The target is a CerR family C-terminal domain-containing protein from Proteus.

Target sequence: MILREQLEPTENYELIYHNLIEPFHLRLSHLIELIDKKSDTLTTTIRAHAVIGQILGFVIARKAFLLRIDKQEMTSQLLDKIAQEISQLSVNALLTINQ

Starting binder sequence: DDEDEDEDEDEDEDERELIRLMVKAFQKVIGAGLKGFSTAFDADDDDALGKAVKEFVKALYKALEEFDEELAELVAAQLAAQ

Here is the predicted structure of the unmutated complex.
């Protein structure tokens, strides 16, 4: 459903954007700004969008990832591990950039 | 033996606790995103999509509220130790 809306947008895409995508984007931007208070809004937004890209990589390409690790499903334990690794990468990168 | 005066274990410990809290906050938000986007992408109709969005927003709000509480507690504890 959401992939179809990306290819052939209807008025539903604006509802998906405003109710799902935008709130998540804003929460990530808020967390990023807690670590880096000096970057402008565009830079922060790009970084938040990059984190969303990593999340979507595991959502959209889930079958490819499961084949790569020889697993049959995304268990809760695996999702927690993925979130932990993305979080660690994001925080460490922001700390390095911010010195 | 290293006589370098740059070592301060108390400051390093406070910094490590703050970093740990930030990693935890990102992990909760990212975890909510993994589940929320996955459920929303699997939704077949508007009712299922609406439910997925509501649960996703609720999880995000809870994660942020928990982070704010934990940060306030950490800051208060660090100030009291000075």
């Amino acid at each position: 459903m959401i992939l179809r809306e990306q290819l052939e947008p209807t008025e539903n895409y604006e509802l998906i954007y405003h109710n799902l995508i935008e709130p998540f984007h804003l929460r990530l931007s808020h967390l990023i700004e807690l670590i880096d208070k000096k970057s402008d809004t565009l830079t922060t937004t790009i970084r938040a969008h990059a984190v969303i890209g990593q999340i979507l990589g595991f959502v959209i390409a889930r079958k490819a990832f499961l084949l790569r690790i020889d697993k049959q499903e995304m268990t809760s334990q695996l999702l927690d591990k993925i979130a932990q690794e993305i979080s660690q990468l994001s925080v460490n990168a922001l700390l390095t950039i911010n010195q | 033996d290293d006589e370098d005066e740059d070592e301060d274990e108390d400051e390093d410990e406070d910094e490590r606790e703050l970093i740990r809290l930030m990693v935890k906050a990102f992990q909760k938000v990212i975890g909510a995103g993994l589940k929320g986007f996955s459920t929303a992408f699997d939704a077949d109709d508007d009712d299922a999509l609406g439910k997925a969005v509501k649960e996703f927003v609720k999880a995000l709000y809870k994660a942020l509220e928990e982070f704010d509480e934990e940060l306030a507690e950490l800051v208060a504890a660090q100030l009291a130790a000075q």

Every structure and every effect on binding described here is computed, and none has been measured.

For the A43P mutant, predicted affinity falls sharply relative to the starting design, our first reference. Binder A43 sits in the loop after helix 1 and only grazes target M1. With proline there, the complex cannot be placed with confidence. Proline restricts the backbone and lacks an amide hydrogen, so it may distort the turn out of the helix.

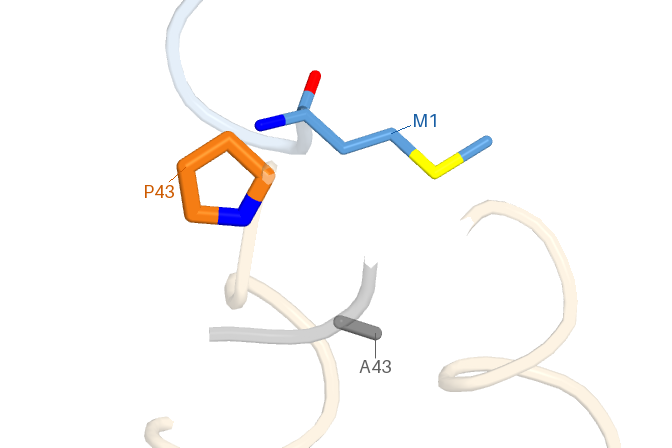
A43P laid onto the earlier design's pose near target M1, with the old side chain gray, the new one orange and the target blue. Only one of the repeated predictions is pictured each time, with dashes for its possible hydrogen bonds; a bond that most other predictions lack is treated as absent in the text.

The binder bearing D44V is predicted to underperform the reference. This loop aspartate brushes target M1, while valine finds no lasting partner. Binder M22 and L71 gain contacts, but the nearby end of helix 1 loses several, including the hydrogen bond from binder S38 to target R62. Aspartate often suits turns and may help position that end.

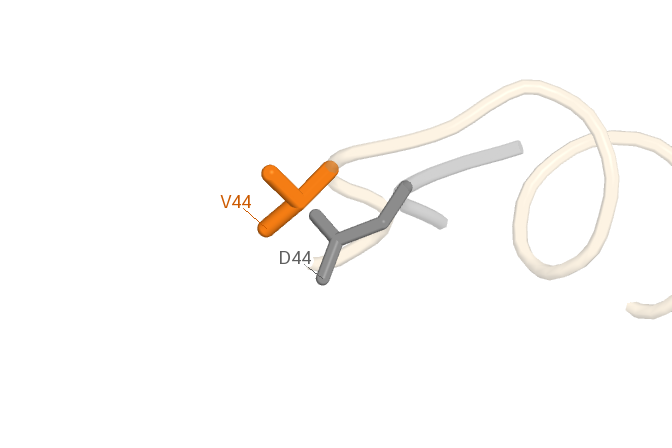
D44V, with no target residue close enough to be drawn.

A43K is predicted to bind more loosely than the reference. Lysine, like alanine, hardly reaches target M1, yet the hydrogen bond from binder S38 to target R62 disappears, as does the packing of binder K35 and F56. The loop seems to matter indirectly, and the starting design remains the reference.

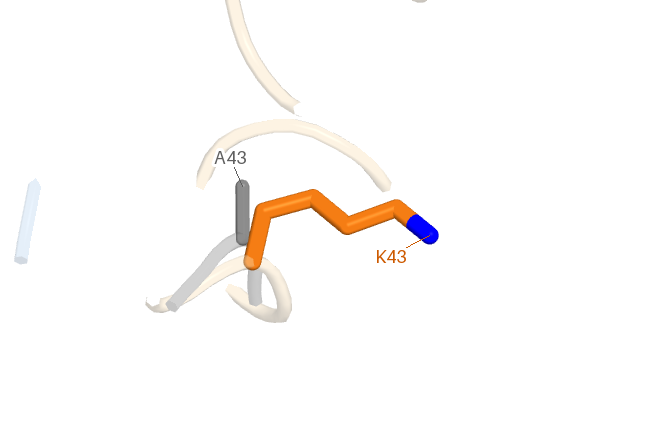
A43K, with no target residue near enough to show.

In the modelled complex, the S38L mutant is predicted to bind more favorably than the reference. On binder helix 1, serine touches target V59 and hydrogen-bonds to R62. Leucine gives up that bond but packs against target V59, R62, M74 and L79, and binder K35 gains a salt bridge to target D80. Covering this largely nonpolar patch is apparently worth more than one hydrogen bond. S38L becomes the reference.

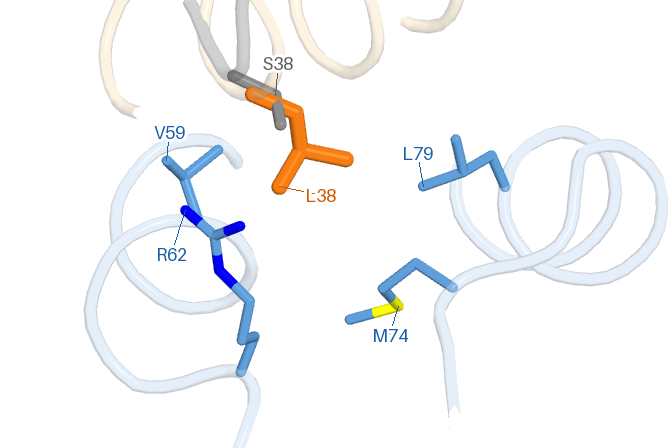
S38L with target V59, R62, M74 and L79.

Incorporating F26Y is expected to reduce affinity greatly. Binder F26, on helix 1, nestles among target L31, I32, I35, S87, S90, V91 and L94. Tyrosine hydrogen-bonds to S90 and reaches L28 but loses I35 and L94, and the backbone hydrogen bonds linking binder V23 and Q27 to target S87 vanish. The added hydroxyl probably shifts the ring within a snug, mostly hydrophobic pocket.

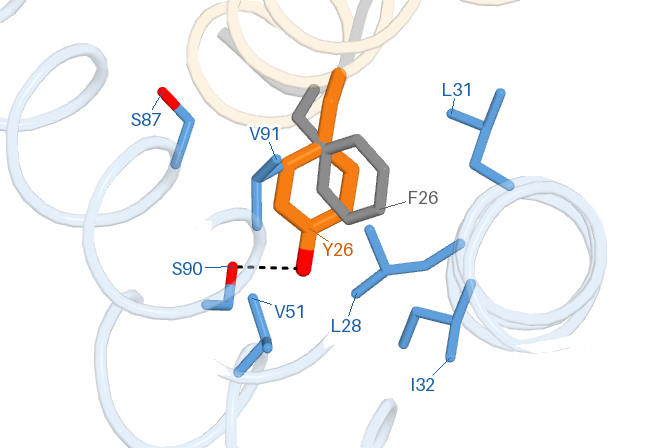
F26Y with target L28, L31, I32, V51, S87, S90 and V91.

The predicted effect of I30L is weaker binding. Binder I30, one turn further along, contacts target V51, I55, A83, I86 and S87. Leucine trades A83 for F24 and L28, while binder L34 also loses target A83. The two side chains are equal in size, so the position of the branch probably decides the fit.

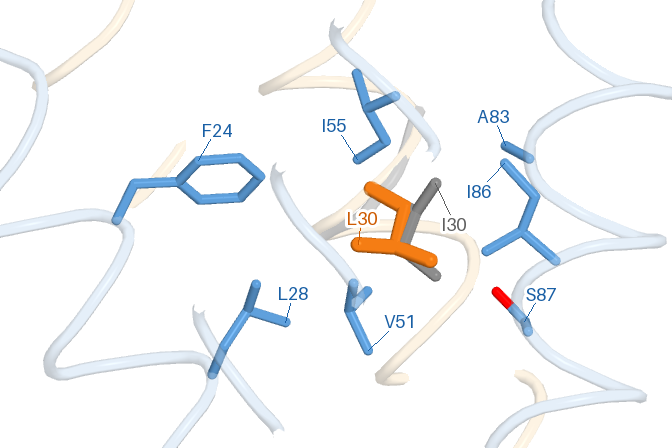
I30L with target F24, L28, V51, I55, A83, I86 and S87.

For the F26M/L38F mutant, computed affinity drops below that of the reference. Methionine keeps only target L31, S87 and V91 from the pocket around binder position 26. Phenylalanine at 38 retains leucine's partners and adds target F58. The underfilled pocket is a plausible cause, but the two substitutions cannot be judged separately.

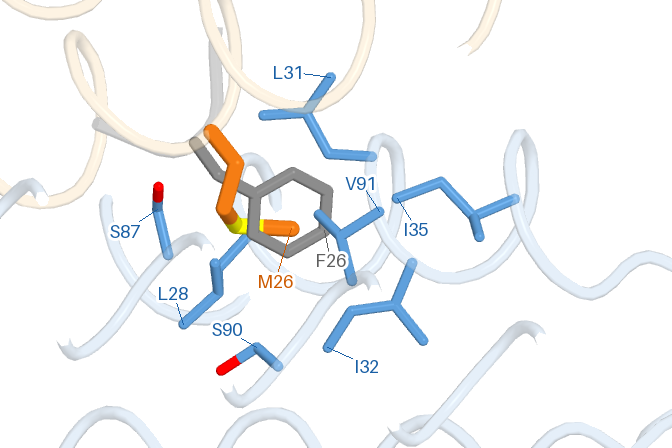
F26M with target L28, L31, I32, I35, S87, S90 and V91.

The binder bearing L49A/F56E is predicted to do worse than the reference. Both positions lie on helix 2. Neither leucine nor alanine at 49 holds a stable target contact in this comparison. Binder F56 rests on target L20 and F24, whereas glutamate engages neither, and the salt bridge from binder K35 to target D80 also goes. A charge is a poor match for that nonpolar surface, though L49A may contribute too.

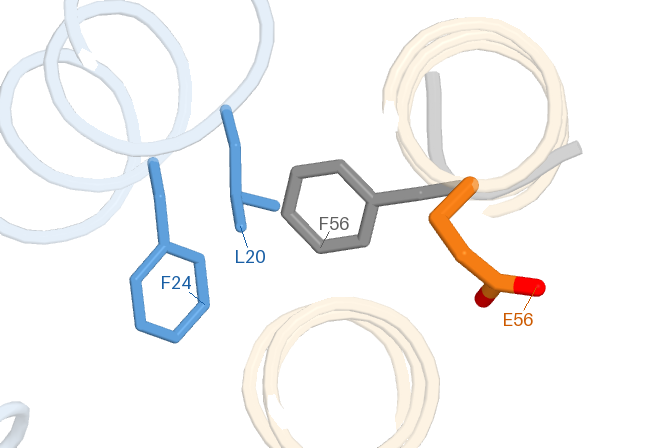
F56E with target L20 and F24.

V57K is predicted to be a tighter binder than the reference. Valine at this helix 2 position scarcely reaches target N19. The longer lysine lies against it and donates a hydrogen bond, which may explain the gain, since asparagine offers a polar partner. V57K joins S38L in the reference.

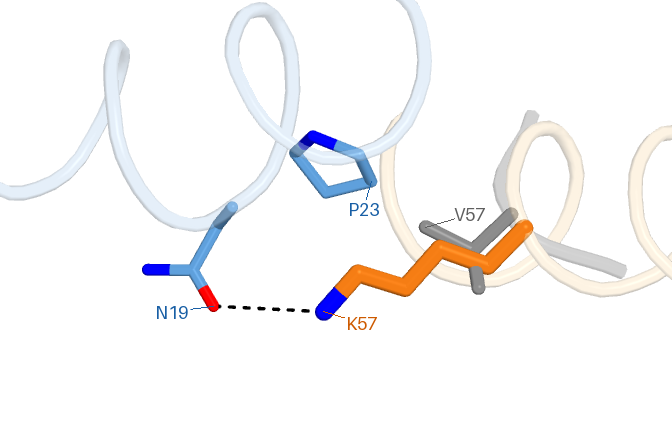
V57K with target N19 and P23.

In the modelled complex, V29L binds less favorably than the reference. Binder V29, on helix 1, touches target F24, L28 and L31. Leucine keeps these and adds R27, but binder F26 loses target L94. The larger side chain may nudge F26 out of its best position, so extra contacts need not mean a better fit.

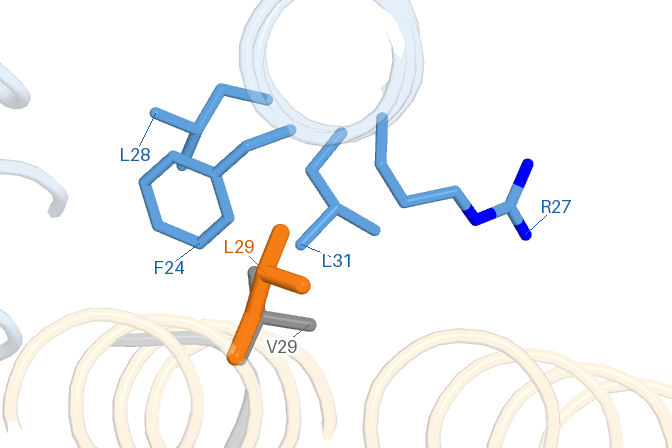
V29L with target F24, R27, L28 and L31.

Incorporating G33Y is expected to cut affinity severely. Binder G33, on helix 1, lies just within reach of target F24 and I55. Tyrosine packs on both and on I52, but binder F26, F37 and F41 lose target L94, F24 and L56, respectively. Having no side chain probably lets glycine bring the helix close, while a bulky ring wedges it away.

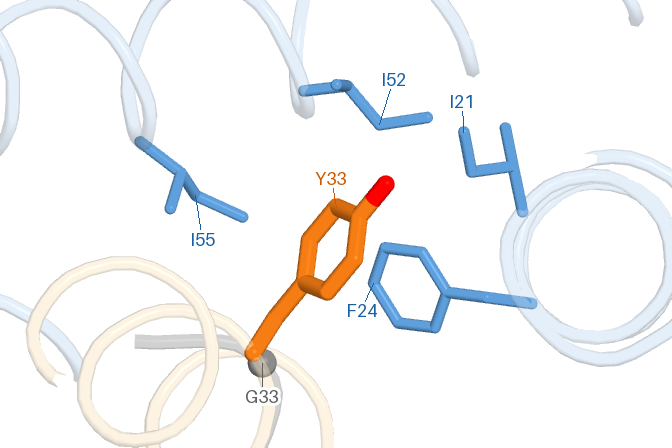
G33Y with target I21, F24, I52 and I55.

The expected effect of F41L is that binding weakens. Near the end of binder helix 1, F41 spans target I2, L3, L56, V59 and I60. Leucine no longer reaches L56 or I60. It is still hydrophobic but seems too small to cover the patch.

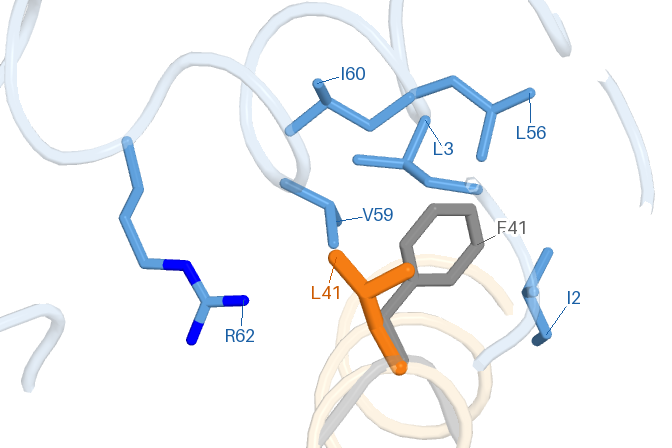
F41L with target I2, L3, L56, V59, I60 and R62.

For the I19R/V23I mutant, predicted affinity rises above that of the reference. Both positions are on binder helix 1. Arginine preserves the contact that isoleucine 19 makes with target L95 and adds a hydrogen bond to N92, a natural role for a long chain with a polar tip. Isoleucine at 23 keeps valine's packing on target Q88 and V91 and its backbone hydrogen bond to S87. Either substitution could be responsible, and both enter the reference.

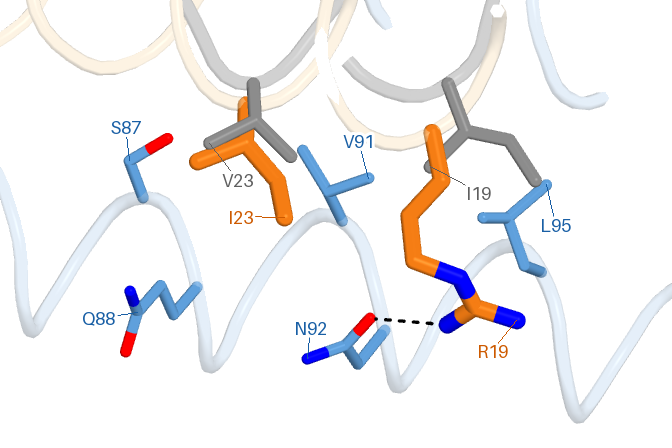
I19R and V23I with target S87, Q88, V91, N92 and L95.

The binder bearing L60I is computed to fall short of the reference. At this helix 2 position, both residues contact target F24 and R27, so the contacts do not explain the result. Isoleucine's lower preference for helices is one possibility.

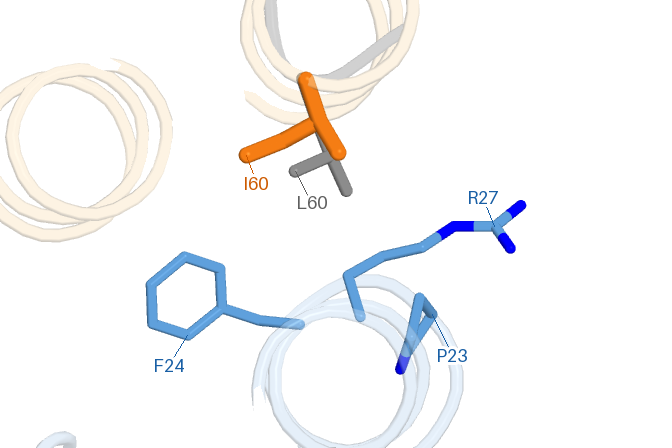
L60I with target P23, F24 and R27.

F41K is predicted to hold the target more loosely than the reference does. Lysine touches target V59 and hydrogen-bonds to its backbone but abandons I2, L3, L56 and I60. Together with F41L, this suggests that binder position 41 needs a broad nonpolar face.

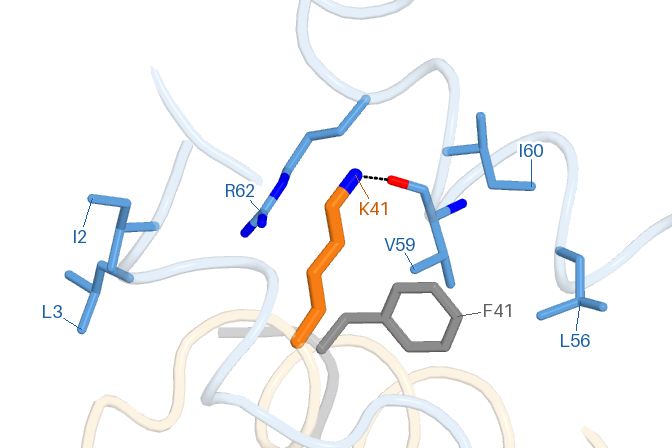
F41K with target I2, L3, L56, V59, I60 and R62.

In the modelled complex, I23K binds less well than the reference. Lysine keeps the links to target S87 and V91 and gains a hydrogen bond to N92, but loses Q88. Binder F26 and F37 also part from target L94 and I55. A compact, branched residue may seat the helix better, and binder R19 already offers target N92 a partner.

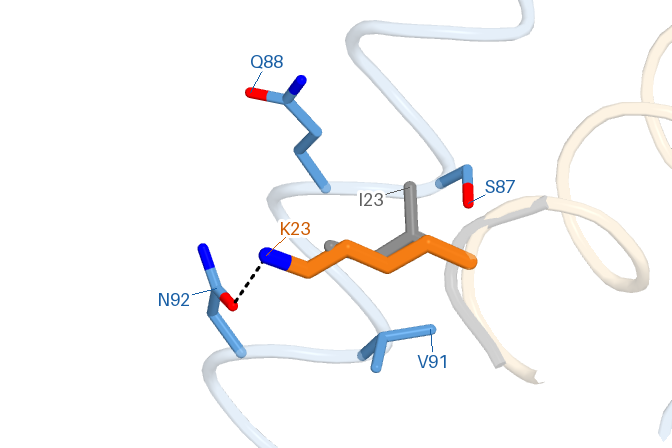
I23K with target S87, Q88, V91 and N92.

Incorporating F26L is expected to lower affinity substantially. Of phenylalanine's partners, leucine retains only target S87 and V91, and binder M22, I23 and V29 each lose a contact as well. Leucine presumably cannot fill a pocket that the ring fits closely.

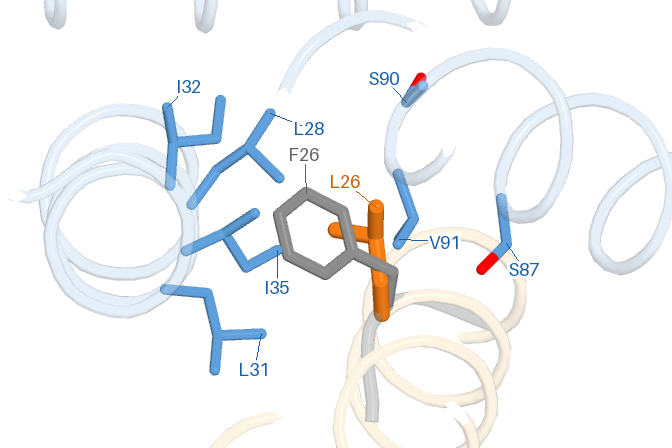
F26L with target L28, L31, I32, I35, S87, S90 and V91.

The best design overall is I19R/V23I/S38L/V57K. It is predicted to bind far better than the starting design, with a confidently modelled interface.

Final binder sequence: DDEDEDEDEDEDEDERELRRLMIKAFQKVIGAGLKGFLTAFDADDDDALGKAVKEFKKALYKALEEFDEELAELVAAQLAAQ

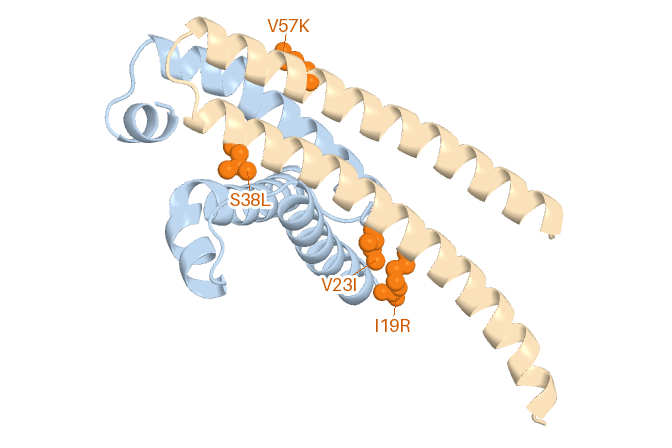
The final complex, with the target pale blue, the binder pale orange and the side chains that differ from the start as orange spheres.

The predictions favor a binder whose first helix lays closely fitted hydrophobic side chains along the target. Binder position 26 wants phenylalanine in the pocket lined by target L31, I32, I35, V91 and L94, and position 41 wants it over target I2, L3, L56, V59 and I60. Between them, the models prefer binder V29, I30 and G33 to the alternatives tried, and leucine to serine at 38. Binder L34 and F37 also pack on the target but were never varied. On helix 2, the results support keeping binder L60 and probably F56, both against target F24.

Polar groups look most useful around this core. Binder R19, tested only alongside I23, reaches target N92, while binder K35 and D42 pair with target D80 and R62. Lysine is also favored at binder position 57, although its contact with target N19 is not evident in the final model. The predictions argue against a hydroxyl or a smaller side chain at binder position 26, added bulk at 29 or 33, lysine at 23 or 41, and proline or lysine at loop position 43 or valine at 44. A new hydrogen bond or contact tends not to pay when it costs the existing hydrophobic fit.